# An antibody Fv against an ABM domain-containing protein

A loop aspartate stood out on the target, an ABM domain-containing protein: the first and second heavy-chain CDRs of the starting antibody converged on it. All structures were modeled, and the effects on binding are estimates that no experiment has tested.

Target sequence: MVVLQIEHKVQNFDSWKKAFENDPIDRKKSGVRSYRIYRPGDDPNYVIIDLEFENLETAQNALSALRNLWTKVEGTVMFNPQIRILDLVETKVY

Starting Fv: VH: QVQLQESGPGLVKPSQTLSLTCSFSGFSVSTIGYRLGWIRQPSGKGLEWLAHISSYDTTKYNPSLKSRLTISKDTSKNQVSLKITSVTAADTAVYFCAREDGQQMGFDSWGQGTLVTVSS VL: DIQMTQSTSSLSASVGDRVTITCRASQSIDFFLNWYQQKPGKAVKLLIYWLKKLESGVPSRFSGSGSGTDYTLTISSLQQEDFATYFCQQTYDYPYTFGQGTKLEIK

The two are predicted to dock like this:
């Protein structure tokens, strides 16, 4: 289980969310199994997105598509995306 | 190079069903990240988006015509089709098929269009 | 539906002129605006997407701008091949809608 964590500034969250919901990389066919979107409580013009994948290869292929997307949308609905590739080590529900 | 070609009946009588087909070359209609759509242009007028279909076969229709429209995709023939039921003179137009790049949200490839005239 | 209005239906200009074509939306559409070029007997061509991004192969004399409800396509130095009809299009909400078009005629 691998997570691509993406974070970046937005000027208008609703416009960014609309672009995200348009699903420009076809997330399901690209191997995204689930996602979560976070807004920091102290910064409403910032987003953190976790994209969950089965394995590293699938995550890396999707990252290539995302980097191409970012060349097209940066300076419009989003700014200066940062990424990390994370291994999911543990999940606990109480 | 991506090429799109519309095929249609040319002349259709009122109340009949208009059927259009778009053939693709240099591109697979099942390609991830693209939508395939239909846009029409009445003579001397602007463009009207009609419908599109995604790589998941998810469809969207212009609400002003939605009960009359059906868009479908045939991956074996590499084609996209549109049907418009109960046509009237208002449906006289040049009909374009086009490919929408989901990353641009723009129609980056268009056919040359096919004229359909609805007349008795 | 979001209405897109191009108030000028026809515009005449000379080669070398700076030309602006305007488009007004019935509400703010932010960056969700495209521009297309249509010539008789030719396939429609995407010029600009995401308000201001130039499509591959489109000359740098074309640019897009706007904010709120007012949007502009600019041709900085008009060329003979720029004789065409230009359409704006919004992708903010379904249905996608186009302006009526502005026909650019070269004197």
């Amino acid at each position: 289980m691998v997570v691509l964590q993406i974070e970046h500034k937005v000027q208008n969250f609703d416009s960014w969310k609309k672009a995200f919901e348009n699903d420009p990389i076809d997330r399901k066919k690209s191997g995204v199994r689930s996602y979560r979107i976070y807004r920091p409580g102290d910064d409403p013009n910032y987003v953190i997105i976790d994209l969950e994948f089965e394995n590293l290869e699938t995550a890396q292929n999707a990252l290539s598509a995302l980097r191409n997307l970012w060349t097209k949308v940066e300076g419009t609905v989003m700014f200066n995306p940062q990424i990390r590739i994370l291994d999911l080590v543990e999940t606990k529900v109480y | 190079q991506v090429q799109l070609q519309e095929s249609g009946p040319g002349l259709v009588k009122p109340s009949q069903t208009l059927s259009l087909t778009c053939s693709f070359s240099g591109f697979s209609v099942s390609t991830i990240g693209y939508r395939l759509g239909w846009i029409r242009q009445p003579s001397g007028k602007g463009l009207e988006w009609l419908a599109h279909i995604s790589s998941y076969d998810t469809t969207k229709y212009n609400p002003s015509l939605k009960s009359r429209l059906t868009i479908s995709k045939d991956t074996s023939k590499n084609q996209v089709s549109l049907k418009i039921t109960s046509v009237t003179a208002a449906d006289t137009a040049v009909y374009f098929c086009a490919r929408e790049d989901g990353q641009q949200m723009g129609f980056d490839s268009w056919g040359q269009g096919t004229l359909v005239t609805v007349s008795s | 539906d979001i209405q897109m209005t191009q108030s000028t239906s026809s515009l005449s200009a000379s080669v070398g002129d700076r030309v602006t074509i305007t488009c007004r939306a019935s509400q703010s559409i932010d960056f969700f605006l495209n521009w297309y070029q249509q010539k008789p007997g030719k396939a429609v061509k995407l010029l600009i997407y995401w308000l201001k991004k130039l499509e591959s192969g489109v000359p740098s004399r074309f640019s897009g701008s706007g904010s709120g409800t007012d949007y502009t396509l600019t041709i900085s130095s008009l060329q003979q091949e720029d004789f065409a009809t230009y359409f704006c299009q919004q992708t903010y909400d379904y249905p996608y809608t186009f302006g009526q078009g502005t026909k650019l005629e070269i004197k």

Numbering is sequential along each chain. Antibody residues carry HC (heavy chain) or LC (light chain), and unprefixed residues belong to the target. Besides that aspartate, D26, the site included K18, K72 and an uncharged patch at V73, T76 and V77.

## HC Q103->A / LC F31->Y

Predicted binding was much stronger with HC Q103->A / LC F31->Y. The alanine gave up glutamine's P24 contact and K72 hydrogen bond, resting against L69 and K72. The tyrosine kept the T76 contact, reached V77 and added a hydrogen bond to Q11. Neither mutation could be credited alone, and both entered the parent, the design used for subsequent mutants.

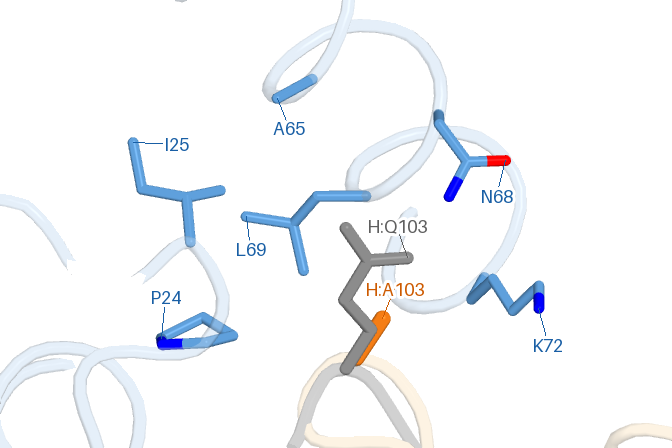
HC Q103->A near P24, L69 and K72, with the old side chain gray, the new one orange and target residues blue. These views use one predicted model apiece and draw its polar contacts as dashes; the text follows the consensus of the predictions, so the two can differ.

## HC I32->H / HC G102->Y

The HC I32->H / HC G102->Y mutant had weaker predicted binding than the parent. Isoleucine had lain against D26 and K29, whereas histidine found no stable partner. Tyrosine preserved glycine's backbone hydrogen bond to N22 and added packing against P24, but HC G33 and HC R35 lost hydrogen bonds to this stretch.

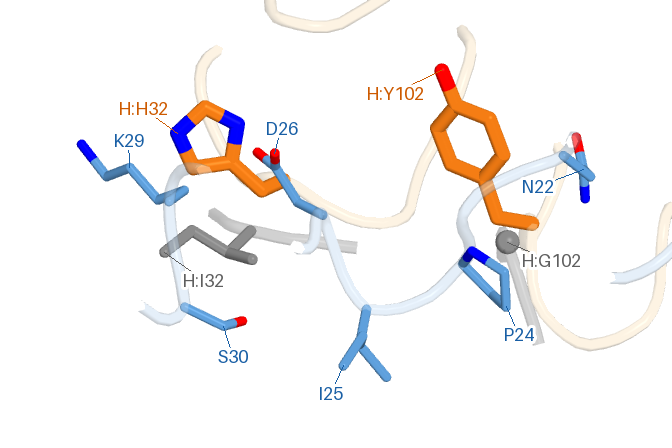
HC G102->Y and HC I32->H with N22, P24, D26 and K29.

## LC Y31->R

LC Y31->R made predicted binding much weaker. Arginine still hydrogen-bonded to Q11 but no longer covered T76 and V77, and HC I32 and HC G33 lost their hold on D26. A flat ring probably suited the methyl-bearing patch better than a flexible, charged chain.

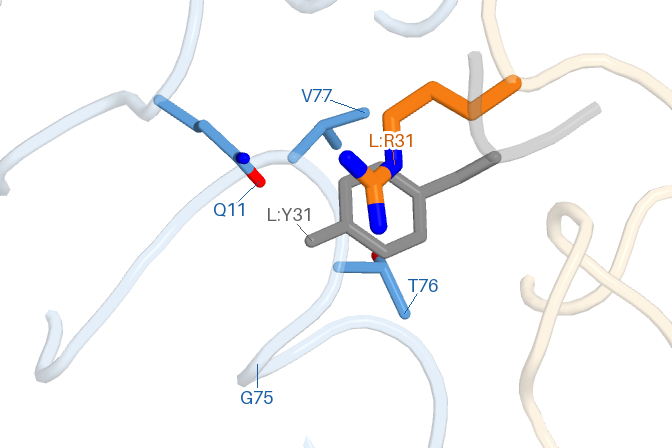
LC Y31->R beside Q11, T76 and V77.

## LC K53->N

With LC K53->N, predicted binding was weaker. Lysine had bonded to the E74 backbone and leaned on T76; the shorter asparagine bonded to T76 and the K72 backbone. These replacements apparently did not offset the losses, which included the salt bridge from HC R35 to D26.

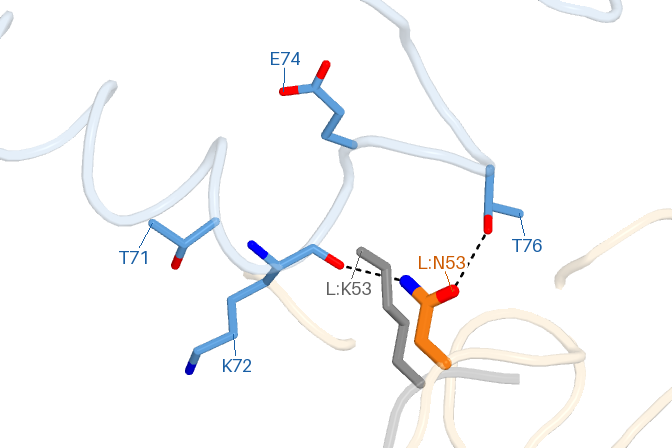
LC K53->N beside K72, E74 and T76.

## HC D101->K / LC Y31->K

Combining HC D101->K / LC Y31->K gave much weaker predicted binding. The HC mutation replaced a salt bridge to K72 with two neighboring positive charges. LC K31, like the earlier arginine, held Q11 but released T76 and V77. The antibody also shifted on the target, and both repulsion and lost packing plausibly contributed.

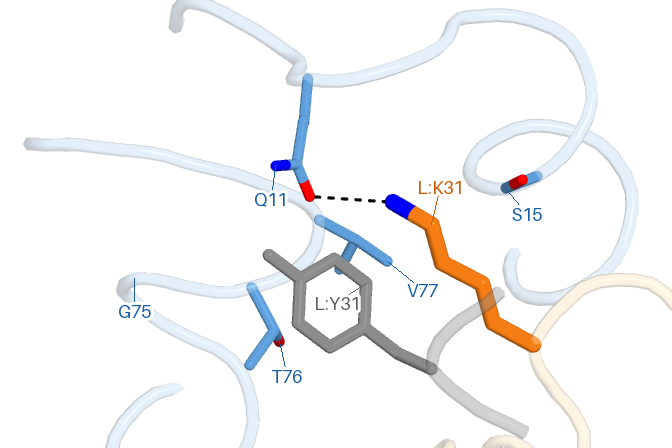
LC Y31->K with Q11, S15, T76 and V77.

## HC R35->H

Predicted binding became weaker after HC R35->H. Arginine had bonded to the backbone of N22 and D23 and paired with D26. Histidine only grazed N22, probably lacking the reach and charge to do the same work.

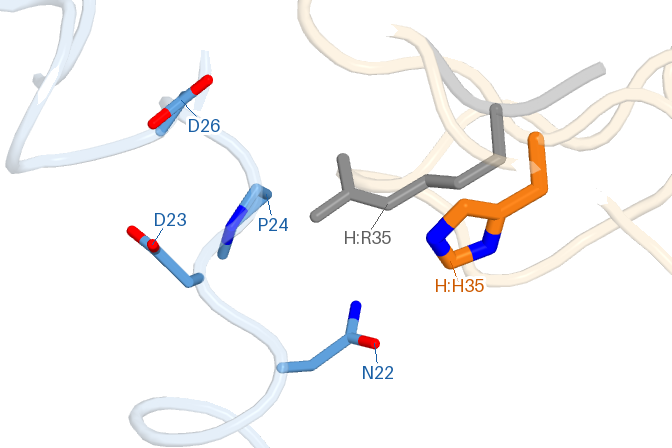
HC R35->H near N22, D23 and D26.

## HC G102->K

HC G102->K produced stronger predicted binding. Lysine retained glycine's backbone hydrogen bond to N22, while its side chain lay against P24, bonded to the N22 and D23 backbone and formed a salt bridge with D26. It took over the D23 and D26 interactions from HC R35, suggesting that this cluster of oxygens favored a long, positive donor. This mutant became the parent.

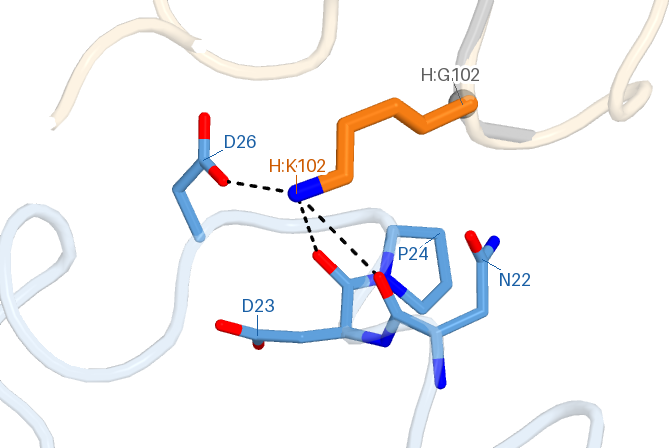
HC G102->K with N22, D23, P24 and D26.

## LC K53->H

LC K53->H left predicted binding about the same. Histidine lost lysine's K72 contact but kept the E74 backbone bond and T76 packing, adding a hydrogen bond to T76. A full positive charge therefore seemed dispensable here. The parent kept its lysine.

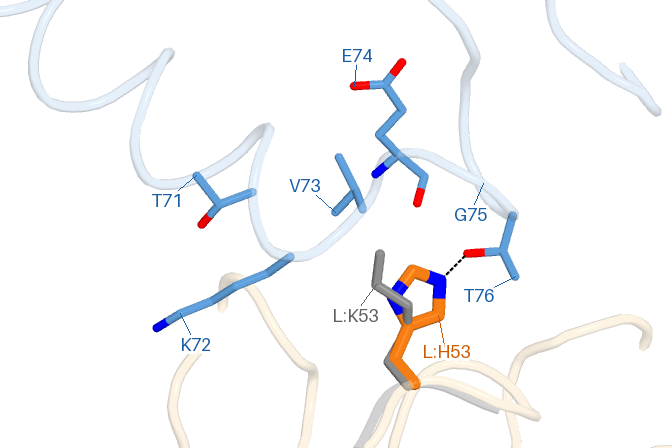
LC K53->H beside K72, E74 and T76.

## HC A103->D / LC K53->H

For HC A103->D / LC K53->H, predicted binding was weaker. Aspartate kept alanine's L69 contact and gained a hydrogen bond to N68 and a salt bridge to K72, while histidine held only the E74 backbone. Since the LC mutation alone had been neutral, aspartate was the likelier cause. Stripping water from its carboxylate may have cost more than the new bonds returned.

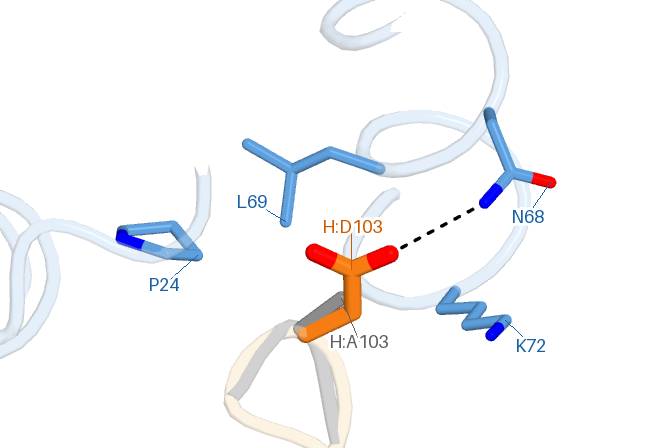
HC A103->D among P24, N68, L69 and K72.

## HC Y34->H

Predicted binding was essentially unchanged by HC Y34->H. Both rings merely brushed D26, consistent with a peripheral position. The mutation was not carried forward.

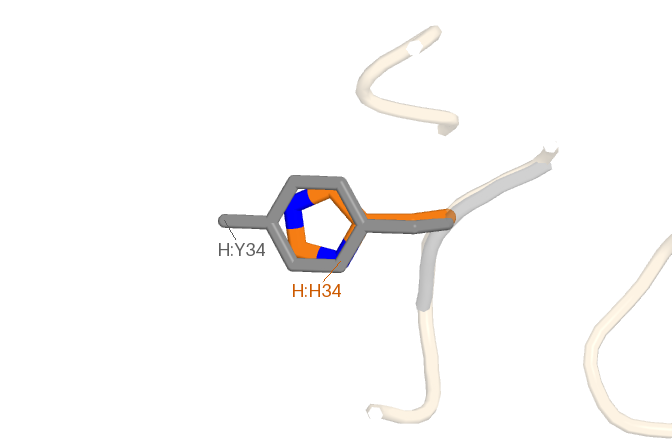
HC Y34->H, with no target residue near enough to draw.

## HC Y56->D / LC K53->H

The HC Y56->D / LC K53->H mutant roughly matched the parent in predicted binding and was not retained. Tyrosine had bonded along the backbone from D26 to K29, whereas aspartate scarcely reached K29. Histidine engaged V73 and T76 without the E74 bond, so that bond was apparently not essential. The contacts did not explain why losing so much cost so little.

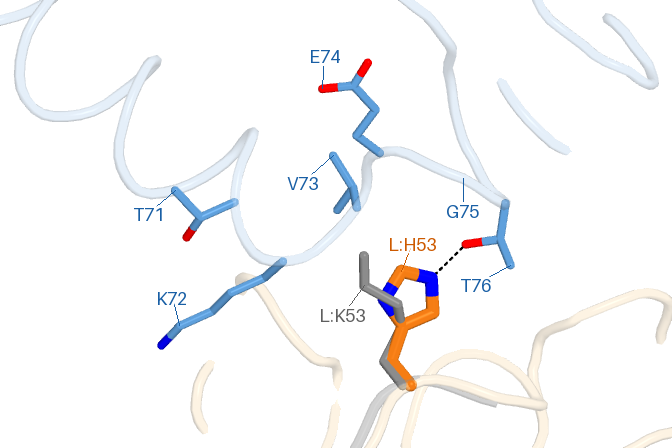
LC K53->H with V73, E74 and T76.

## HC G33->H / LC D93->Y

Much weaker predicted binding followed HC G33->H / LC D93->Y. Histidine lost glycine's backbone hydrogen bond to D26, and HC S55 and HC Y56 also lost bonds to that residue. Tyrosine replaced the K18 salt bridge with packing alone. Either disruption could have dominated.

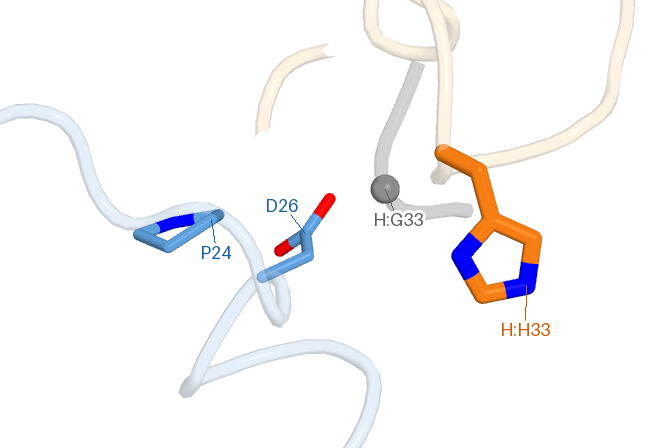
HC G33->H near P24 and D26.

## HC K102->N / LC Y31->L

With HC K102->N / LC Y31->L, predicted binding was much weaker. Asparagine touched P24 but lacked lysine's bonds to N22, D23 and D26. Leucine covered T76 and V77 but could not bond to Q11. Packing without these polar interactions appeared insufficient, although each mutation's share was unresolved.

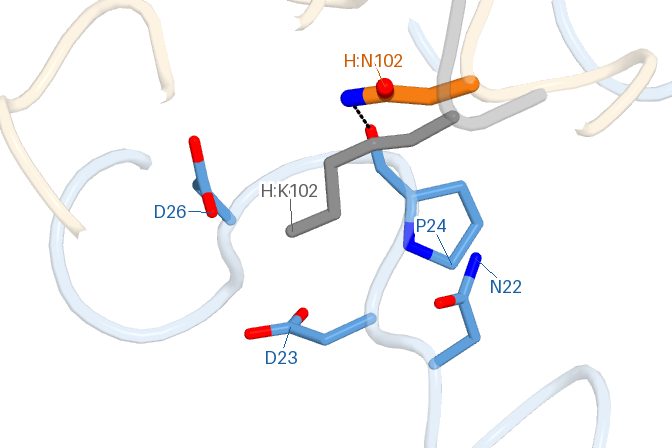
HC K102->N with N22, D23, P24 and D26.

## HC I32->H / LC W50->Y

HC I32->H / LC W50->Y led to weaker predicted binding. This time histidine preserved isoleucine's contacts with D26 and K29. Tyrosine, smaller than tryptophan, covered V73 and T76 but missed V77. Reduced coverage was a plausible cause, though the histidine could not be excluded.

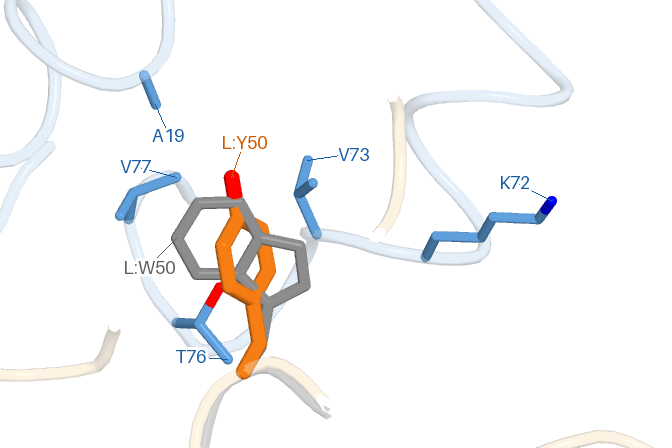
LC W50->Y beside V73, T76 and V77.

## HC A103->L / LC Y92->D

Predicted binding was much weaker for HC A103->L / LC Y92->D. Leucine extended alanine's L69 contact to P24 and K72, while HC Q104 lost touch with K72. LC D92 kept its backbone bond to K18 and traded tyrosine's packing for a salt bridge, but LC D93 lost its own. The new contacts seemed largely to displace existing ones.

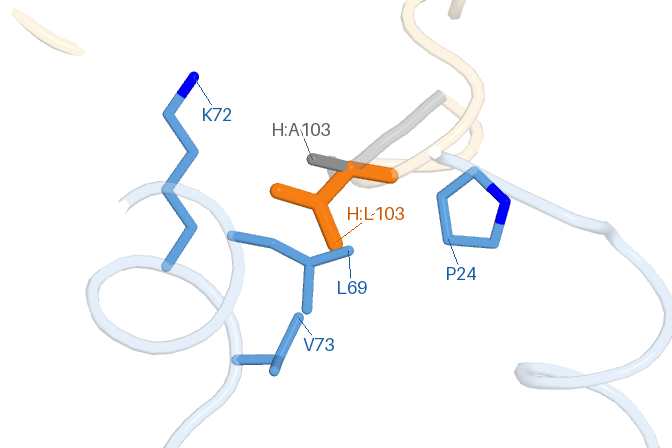
HC A103->L among P24, L69, K72 and V73.

## HC G102->K / HC Q103->A / LC F31->Y

The best design carried HC G102->K / HC Q103->A / LC F31->Y. Its predicted binding was much stronger than that of the starting Fv, and its interface was modeled with confidence.

Final Fv: VH: QVQLQESGPGLVKPSQTLSLTCSFSGFSVSTIGYRLGWIRQPSGKGLEWLAHISSYDTTKYNPSLKSRLTISKDTSKNQVSLKITSVTAADTAVYFCAREDKAQMGFDSWGQGTLVTVSS VL: DIQMTQSTSSLSASVGDRVTITCRASQSIDYFLNWYQQKPGKAVKLLIYWLKKLESGVPSRFSGSGSGTDYTLTISSLQQEDFATYFCQQTYDYPYTFGQGTKLEIK

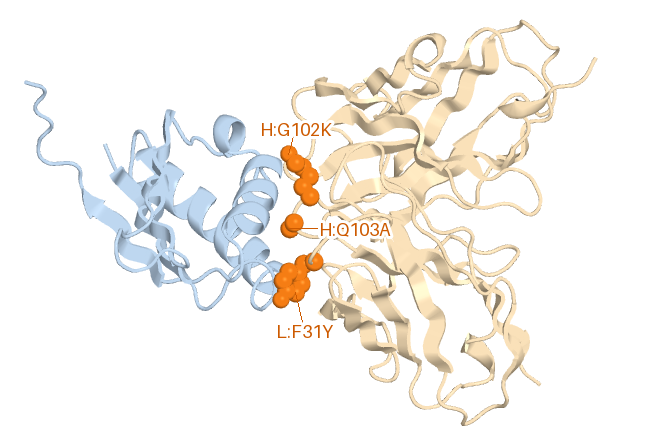
The final complex, with the target pale blue, the antibody pale orange and the mutated side chains as orange spheres.

## What the predictions favored

Around N22 to D26, the predictions favored long, positive hydrogen-bond donors: lysine at HC 102 and arginine at HC 35. Over V73, T76 and V77 they favored broad aromatic surfaces, most clearly LC Y31, which combined packing with a bond to Q11, and probably LC W50.

Evidence from paired mutations, and thus less certain, supported acidic HC D101 and LC D93 opposite K72 and K18, a small alanine at HC 103, and keeping HC I32, HC G33 and LC Y92. HC 34 and HC 56 tolerated the replacements tried, and LC 53 accepted histidine but not asparagine.

The predictions argued against a positive residue at LC 31 or HC 101, shorter donors beside D26, and a carboxylate against L69. An added salt bridge did not by itself ensure stronger predicted binding.